# Nanobody contacts on an inorganic diphosphatase

The target is an inorganic diphosphatase from a Verrucomicrobiota bacterium, possibly just one domain of it. The site combines an exposed β-strand edge, a hydrophobic patch and a helix bearing aromatic and acidic side chains.

Target sequence: MESRLVGVIEAEQSEDGKTERNDRLIAVAAKSQTHAEIKSLSDVSPALLKEIEHFFISYNQERGKKFRPLGRYGPKRAERLVKKQTRKARRRK

Starting nanobody: QVQLQESGGGLVQAGGSLRLSCAASGSFTSNTVVGWYRQAPGKQRELVAHSLPLPLFAYADSVKGRFTISRDNAKNTVYLQMNSLKPEDTAVYYCNAVDLFSSSSGGDYWGQGTQVTVSS

In silico complex, binder last:
């Protein structure tokens, strides 16, 4: 089943004084009929997005890492991030 | 009370594909986050992908475009389709389930893991 990018939660992750980008690409099932054409993160309730971010923060904190959301952005920015990963590796060290 | 069982791992050549399954003994709720994580030797466990509430999915940068998570609630199963595999994808892959909105501590479940080995 294909998925369609609807946005990105841009973030940093810190461990032992080292900070790196740790962006989370957000997608929806391409043929979802239950959730009428979610096209962007702006179509998702702010309360749900807040709980998703809290989940990411809490999960990393339990593993000794600080996850800091920098912003929520739409599909065009998410696509640009995917496109650029071949020029510059987005791996975590 | 939920038990998770991963399957579908194995040895595959670079460029190949595998499909992992995570079957649950109980029903996932609409608020259950089911995730795939992986741990390579000598490294910490890292996020691969999540199935989030609504039909939302989250991916780590390193796997987007190559891996696809999907969820079949009728079968209480979450899948990870892994395409264009690389040797750096070699790891034990773990399934995890967490209730996103639970105010109690009862919802963090892990499977036993399944080995994926990608040869060059």
């Amino acid at each position: 089943m294909e998925s369609r990018l609807v946005g990105v939660i841009e973030a940093e992750q810190s461990e032992d004084g080292k900070t790196e980008r740790n962006d989370r690409l957000i997608a929806v099932a391409a043929k979802s009929q239950t959730h009428a054409e979610i096209k962007s993160l702006s179509d998702v309730s702010p309360a749900l997005l807040k709980e998703i971010e809290h989940f990411f923060i809490s999960y990393n904190q339990e593993r000794g890492k600080k996850f800091r959301p920098l912003g929520r952005y739409g599909p065009k920015r998410a696509e640009r991030l995917v496109k650029k990963q071949t020029r510059k590796a987005r791996r975590r060290k | 009370q939920v038990q998770l069982q991963e399957s579908g791992g194995g040895l595959v050549q670079a460029g190949g594909s595998l499909r992992l399954s995570c079957a649950a003994s109980g029903s996932f709720t609409s608020n259950t986050v089911v995730g795939w994580y992986r741990q390579a030797p000598g490294k910490q466990r890292e996020l691969v992908a999540h199935s989030l509430p609504l039909p939302l999915f989250a991916y780590a940068d390193s796997v987007k475009g190559r891996f696809t998570i999907s969820r079949d609630n009728a079968k209480n199963t979450v899948y990870l389709q892994m395409n264009s595999l690389k040797p750096e994808d070699t790891a034990v892959y773990y399934c995890n389930a967490v209730d996103l909105f639970s105010s109690s501590s009862g919802g963090d479940y892990w499977g036993q893991g399944t080995q994926v080995t990608v040869s060059s």

All structures and outcomes here are computed predictions, not measurements, and experiments would be needed to confirm them. Numbering is sequential along each chain and follows no antibody scheme. Mutations are always in the binder, and each candidate is compared with the working design, the best so far.

## CDR2, the strand edge and the hydrophobic patch

The first candidate combines L56R and F57L. Binder L56 rests against target V44, while F57 pairs its backbone with target A27 and touches V28 and A29. The calculation strongly disfavors the pair, and no reliable pose emerges. Placing a charge in hydrophobic surroundings is a plausible cause, though losing the ring may also matter.

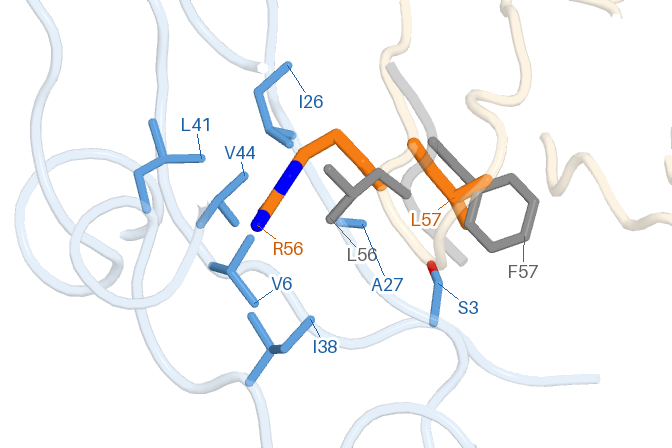
L56R and F57L laid onto the earlier pose near target I26, A27 and V44, with old side chains gray, new ones orange and target residues blue. These views use one predicted model apiece and draw its polar contacts as dashes; the text goes by what most predictions agree on, which may be fewer bonds.

P55Y replaces a proline touching target H35, and F57T removes the ring beside target V28 and A29. This candidate ranks worse. Its placement is uncertain, but threonine probably covers the strand less well.

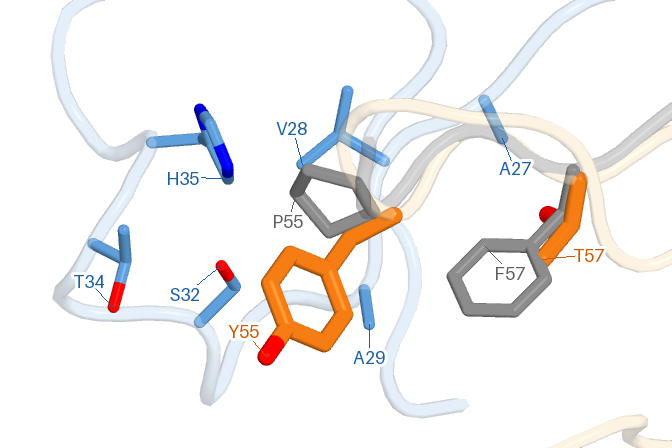
P55Y and F57T beside target V28, A29 and H35.

Next come L52W, at a contact with target I52, and Y59F, where the binder backbone hydrogen-bonds to target L25. The predicted loss is large, with no dependable pose. Tryptophan may be too bulky against the helix, whereas Y59F removes only a hydroxyl.

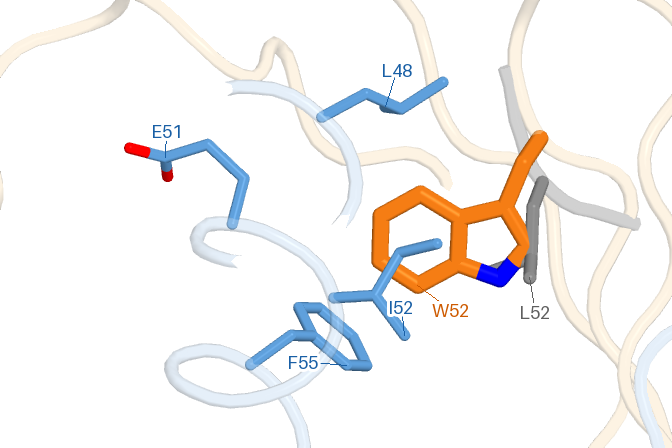
L52W among target L48, E51, I52 and F55.

L54W enlarges a residue with no steady partner, while L56V shortens the one touching target V44. Together they are predicted to be damaging. The geometry is unresolved, but valine might fall short of the patch, or tryptophan might crowd the loop.

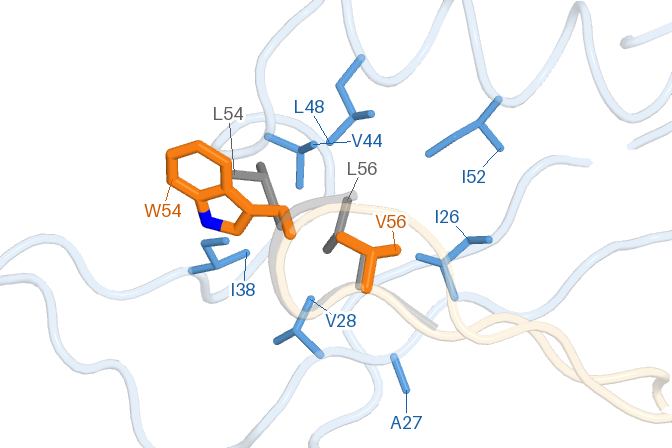
L54W and L56V near target I26, I38, V44 and L48.

L56Q makes the contact with target V44 polar, and F101L alters a CDR3 residue lying against target E51. The result ranks far worse and cannot be placed reliably. Burying an amide without hydrogen-bond partners could be costly.

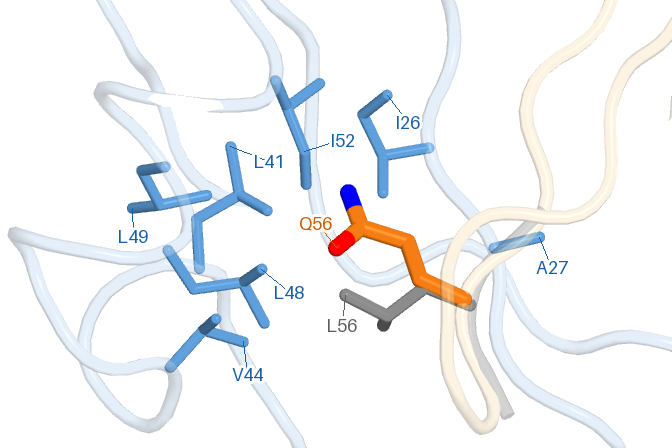
L56Q overlaid on the earlier pose, near target I26, V44 and I52.

P53Y and L56Y put tyrosines at the contacts with target L48 and V44, respectively. This combination is heavily disfavored. No convincing pose is found, perhaps because the loop cannot fit both large rings.

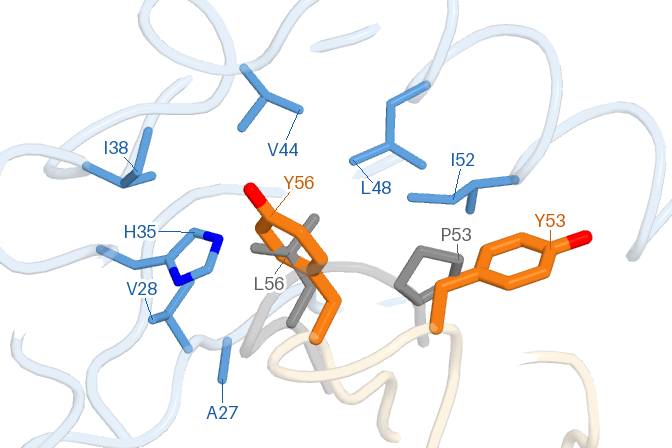
P53Y and L56Y with target V28, I38, V44 and L48.

P53D changes the same proline on target L48, alongside L54V at a position without steady contact. A large predicted loss follows, and the binding mode is unclear. Aspartate would plausibly be a poor neighbor for the target's leucine.

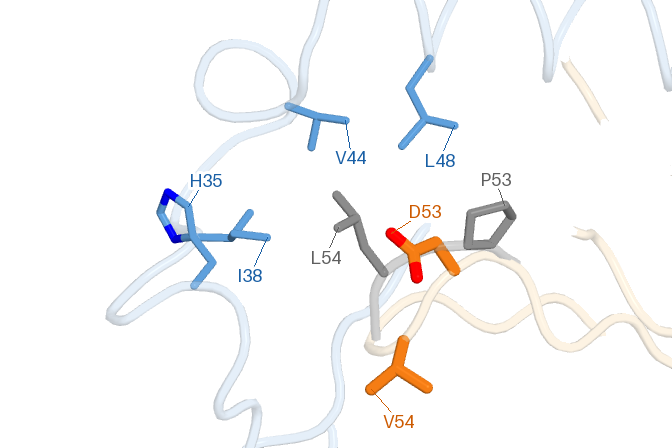
P53D and L54V near target H35, I38 and L48.

P55L alters the contact with target H35, and Y59F returns at the backbone pairing with target L25. The pair is predicted to be tolerated, ranking about level, and is not carried forward. Binder L55 still touches target H35 and adds a backbone hydrogen bond to A29, while binder F59 keeps its pairing. That bond needs no hydroxyl, which points to L52W as the likelier culprit in the earlier Y59F candidate.

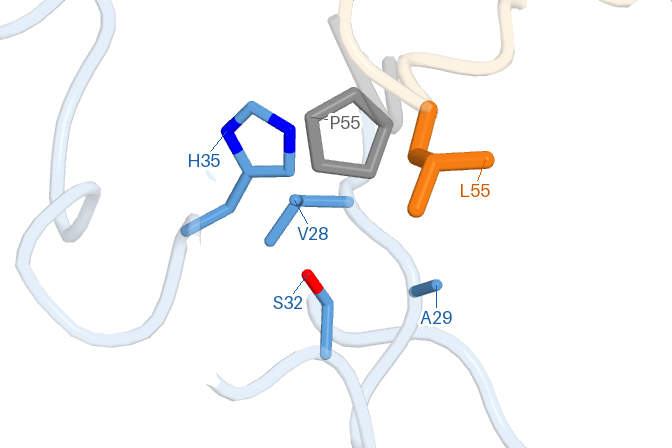
P55L beside target V28, A29, S32 and H35.

P53G removes the ring touching target L48, and L54D puts a charge on its unengaged neighbor. The calculation disfavors this candidate and yields no trustworthy pose. Exchanging rigid proline for flexible glycine may loosen CDR2.

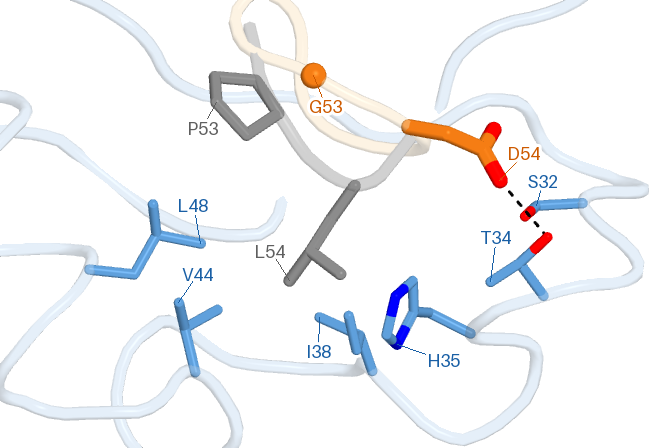
P53G and L54D near target H35, I38, V44 and L48.

## The helix face and its border with CDR2

Still on the starting design, H50L replaces a histidine lying against target F55 and F56, and S103R lengthens a CDR3 serine with no steady contact. This brings a predicted gain, and both mutations enter the working design. Binder L50 keeps both phenylalanine contacts, and R103 forms a salt bridge with target E51. A better hydrophobic match, the charge pairing or both could be responsible.

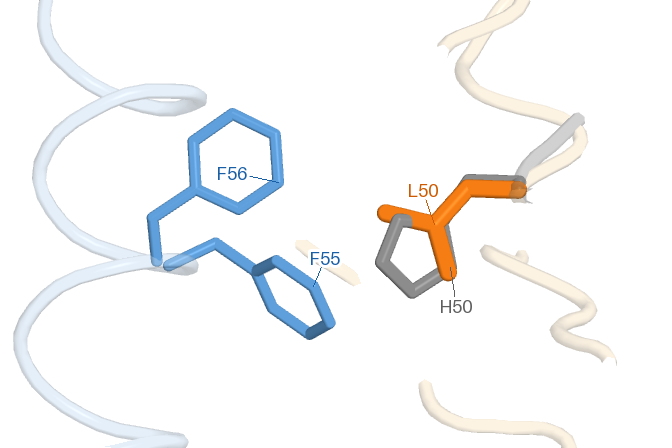
H50L against target F55 and F56.

L56F and V98Y introduce rings where the binder touches target V44 and F55, respectively. Against the new working design, they rank far worse. Crowding is conceivable, but without a reliable pose the contacts offer no explanation.

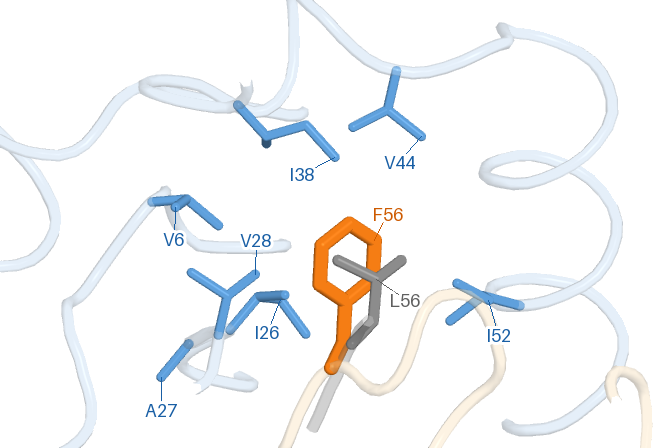
L56F among target I26, V28, I38 and V44.

P53K places a charge at the contact with target L48, while Y59N shrinks the residue paired with target L25. These are predicted to be severely damaging, and the placement is uncertain. Losing the proline may again disturb the loop, although asparagine could also weaken the strand.

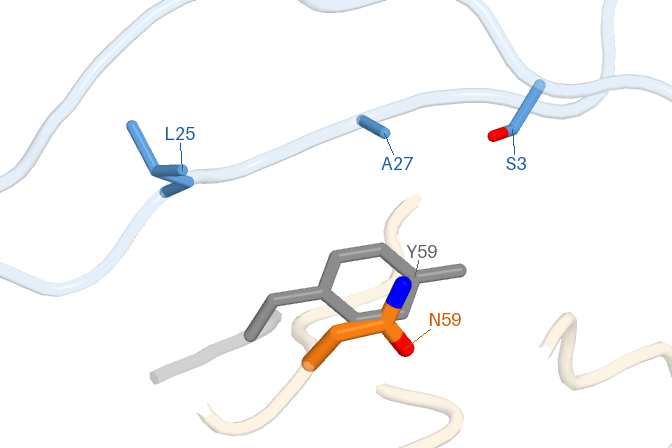
Y59N near target S3, L25 and A27.

V33I enlarges a CDR1 contact with target F55, and F101N removes the ring beside target E51. The ranking is essentially unchanged, so neither is kept. Binder I33 still touches target F55, but N101 has no steady partner, and binder L50 and L100 lose target F55 and E51, respectively. The ring at position 101 seems dispensable, unless isoleucine compensates.

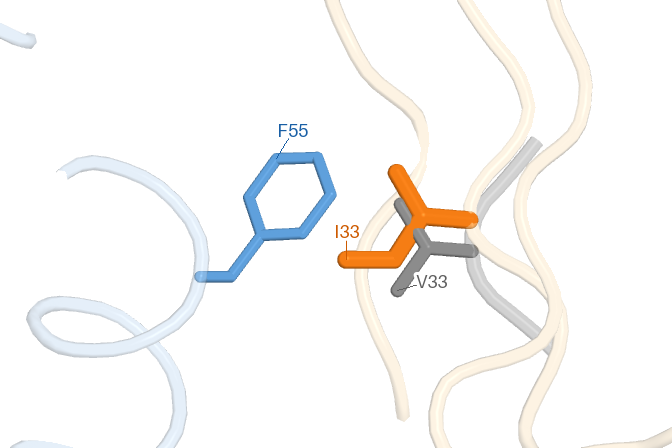
V33I beside target F55.

L56F, at the contact with target V44, now comes with Y59E, at the pairing with target L25. The outcome is a predicted loss. Binder F56 reaches target V6, I26, V28, I38 and V44, but E59 loses the backbone bond, and binder Q44 loses its hydrogen bond to target E15. Broader hydrophobic contact apparently does not make up for a loosened strand edge.

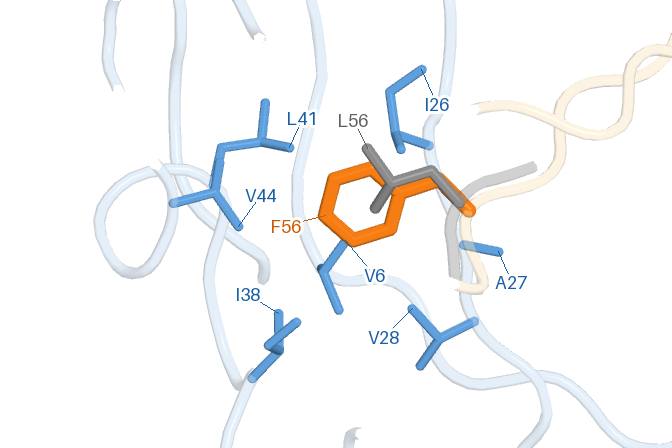
L56F surrounded by target V6, I26, V28, I38 and V44.

P53Y and V98W enlarge the residues touching target L48 and F55, respectively. The candidate ranks worse. Both contacts survive, W98 also reaches target S58 and Y59, and binder D108 gains a salt bridge to target R63, while binder L100 loses target E51. These contacts do not readily explain the loss, which might reflect the missing proline or strain from added bulk.

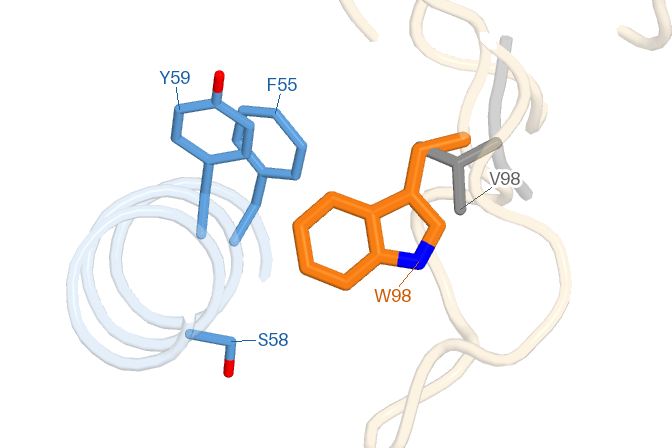
V98W beside target F55, S58 and Y59.

L50E puts an acid at the contact with target F55 and F56, and L56W adds bulk at target V44. The calculation strongly disfavors them, leaving no credible pose. Both a buried carboxylate and an oversized ring are plausible penalties.

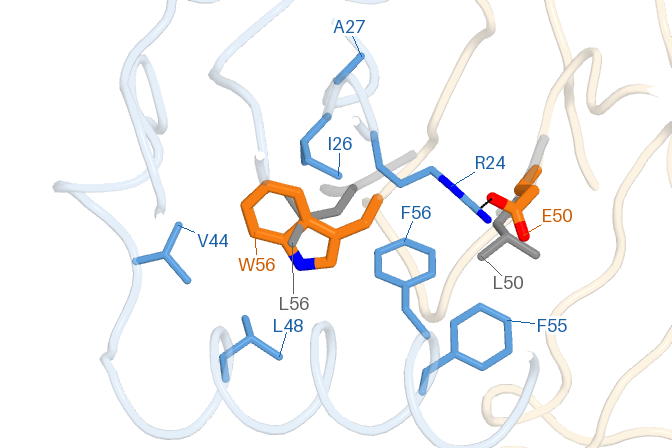
L50E and L56W near target I26, V44, F55 and F56.

V34L changes a CDR1 residue with no steady target contact, and V98R replaces the valine on target F55. The predicted gain is large, and both join the working design. R98 still lies against target F55 and adds a hydrogen bond to S58 and a salt bridge with E62. Binder L54 and L56 also pick up target L48 and I26, respectively. Arginine probably suits this spot because its hydrocarbon stem covers the ring while its tip reaches polar partners with a charge that tyrosine and tryptophan lack. Binder L34 remains without a steady contact, though it may help indirectly.

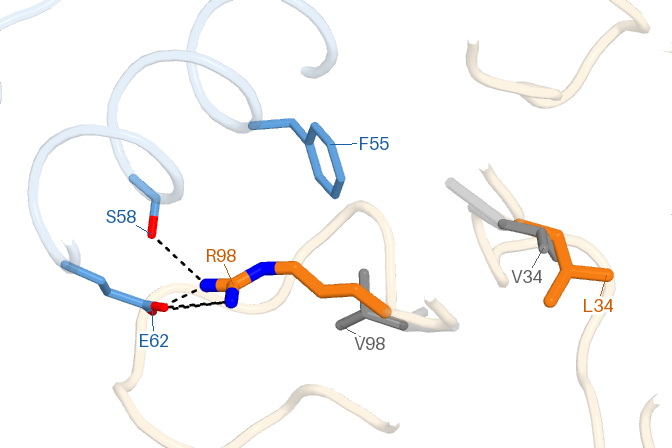
V98R and V34L, with target F55, S58 and E62.

## The interface as a whole

The best design carries V34L, H50L, V98R and S103R. It ranks far better than the start, and its interface is predicted with moderate confidence.

Final nanobody: QVQLQESGGGLVQAGGSLRLSCAASGSFTSNTVLGWYRQAPGKQRELVALSLPLPLFAYADSVKGRFTISRDNAKNTVYLQMNSLKPEDTAVYYCNARDLFSRSSGGDYWGQGTQVTVSS

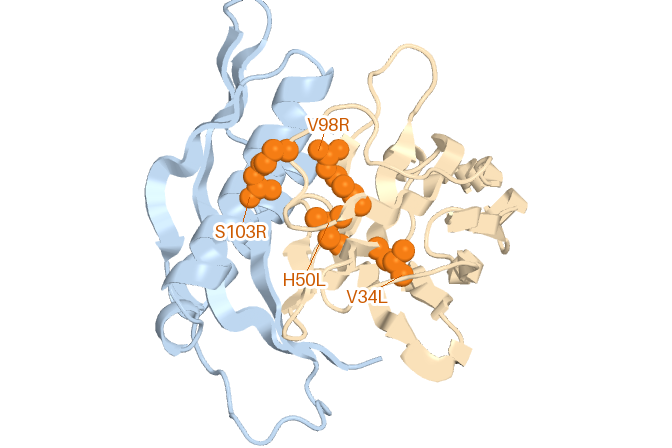
The whole final complex, with the target pale blue, the binder pale orange and side chains that differ from the start as orange spheres.

Along the helix, the predictions favor nonpolar cover for target F55 and F56, supplied by binder V33, L50 and L100. They also favor arginines at binder positions 98 and 103, reaching target E62 and E51. Each arginine arrives with another mutation, so its individual share is unknown.

At the strand edge, the predictions favor preserving the backbone bonds from binder F57 and Y59 to target A27 and L25, with phenylalanine apparently acceptable at 59. Binder L52, P53 and L56 are best left compact and nonpolar: every candidate changing one of them ranks worse, though always with a second mutation. Binder positions 55 and 101 look more permissive. The changes to avoid, by these calculations, are polar or oversized residues in CDR2's hydrophobic stretch and, more tentatively, large aromatics at position 98.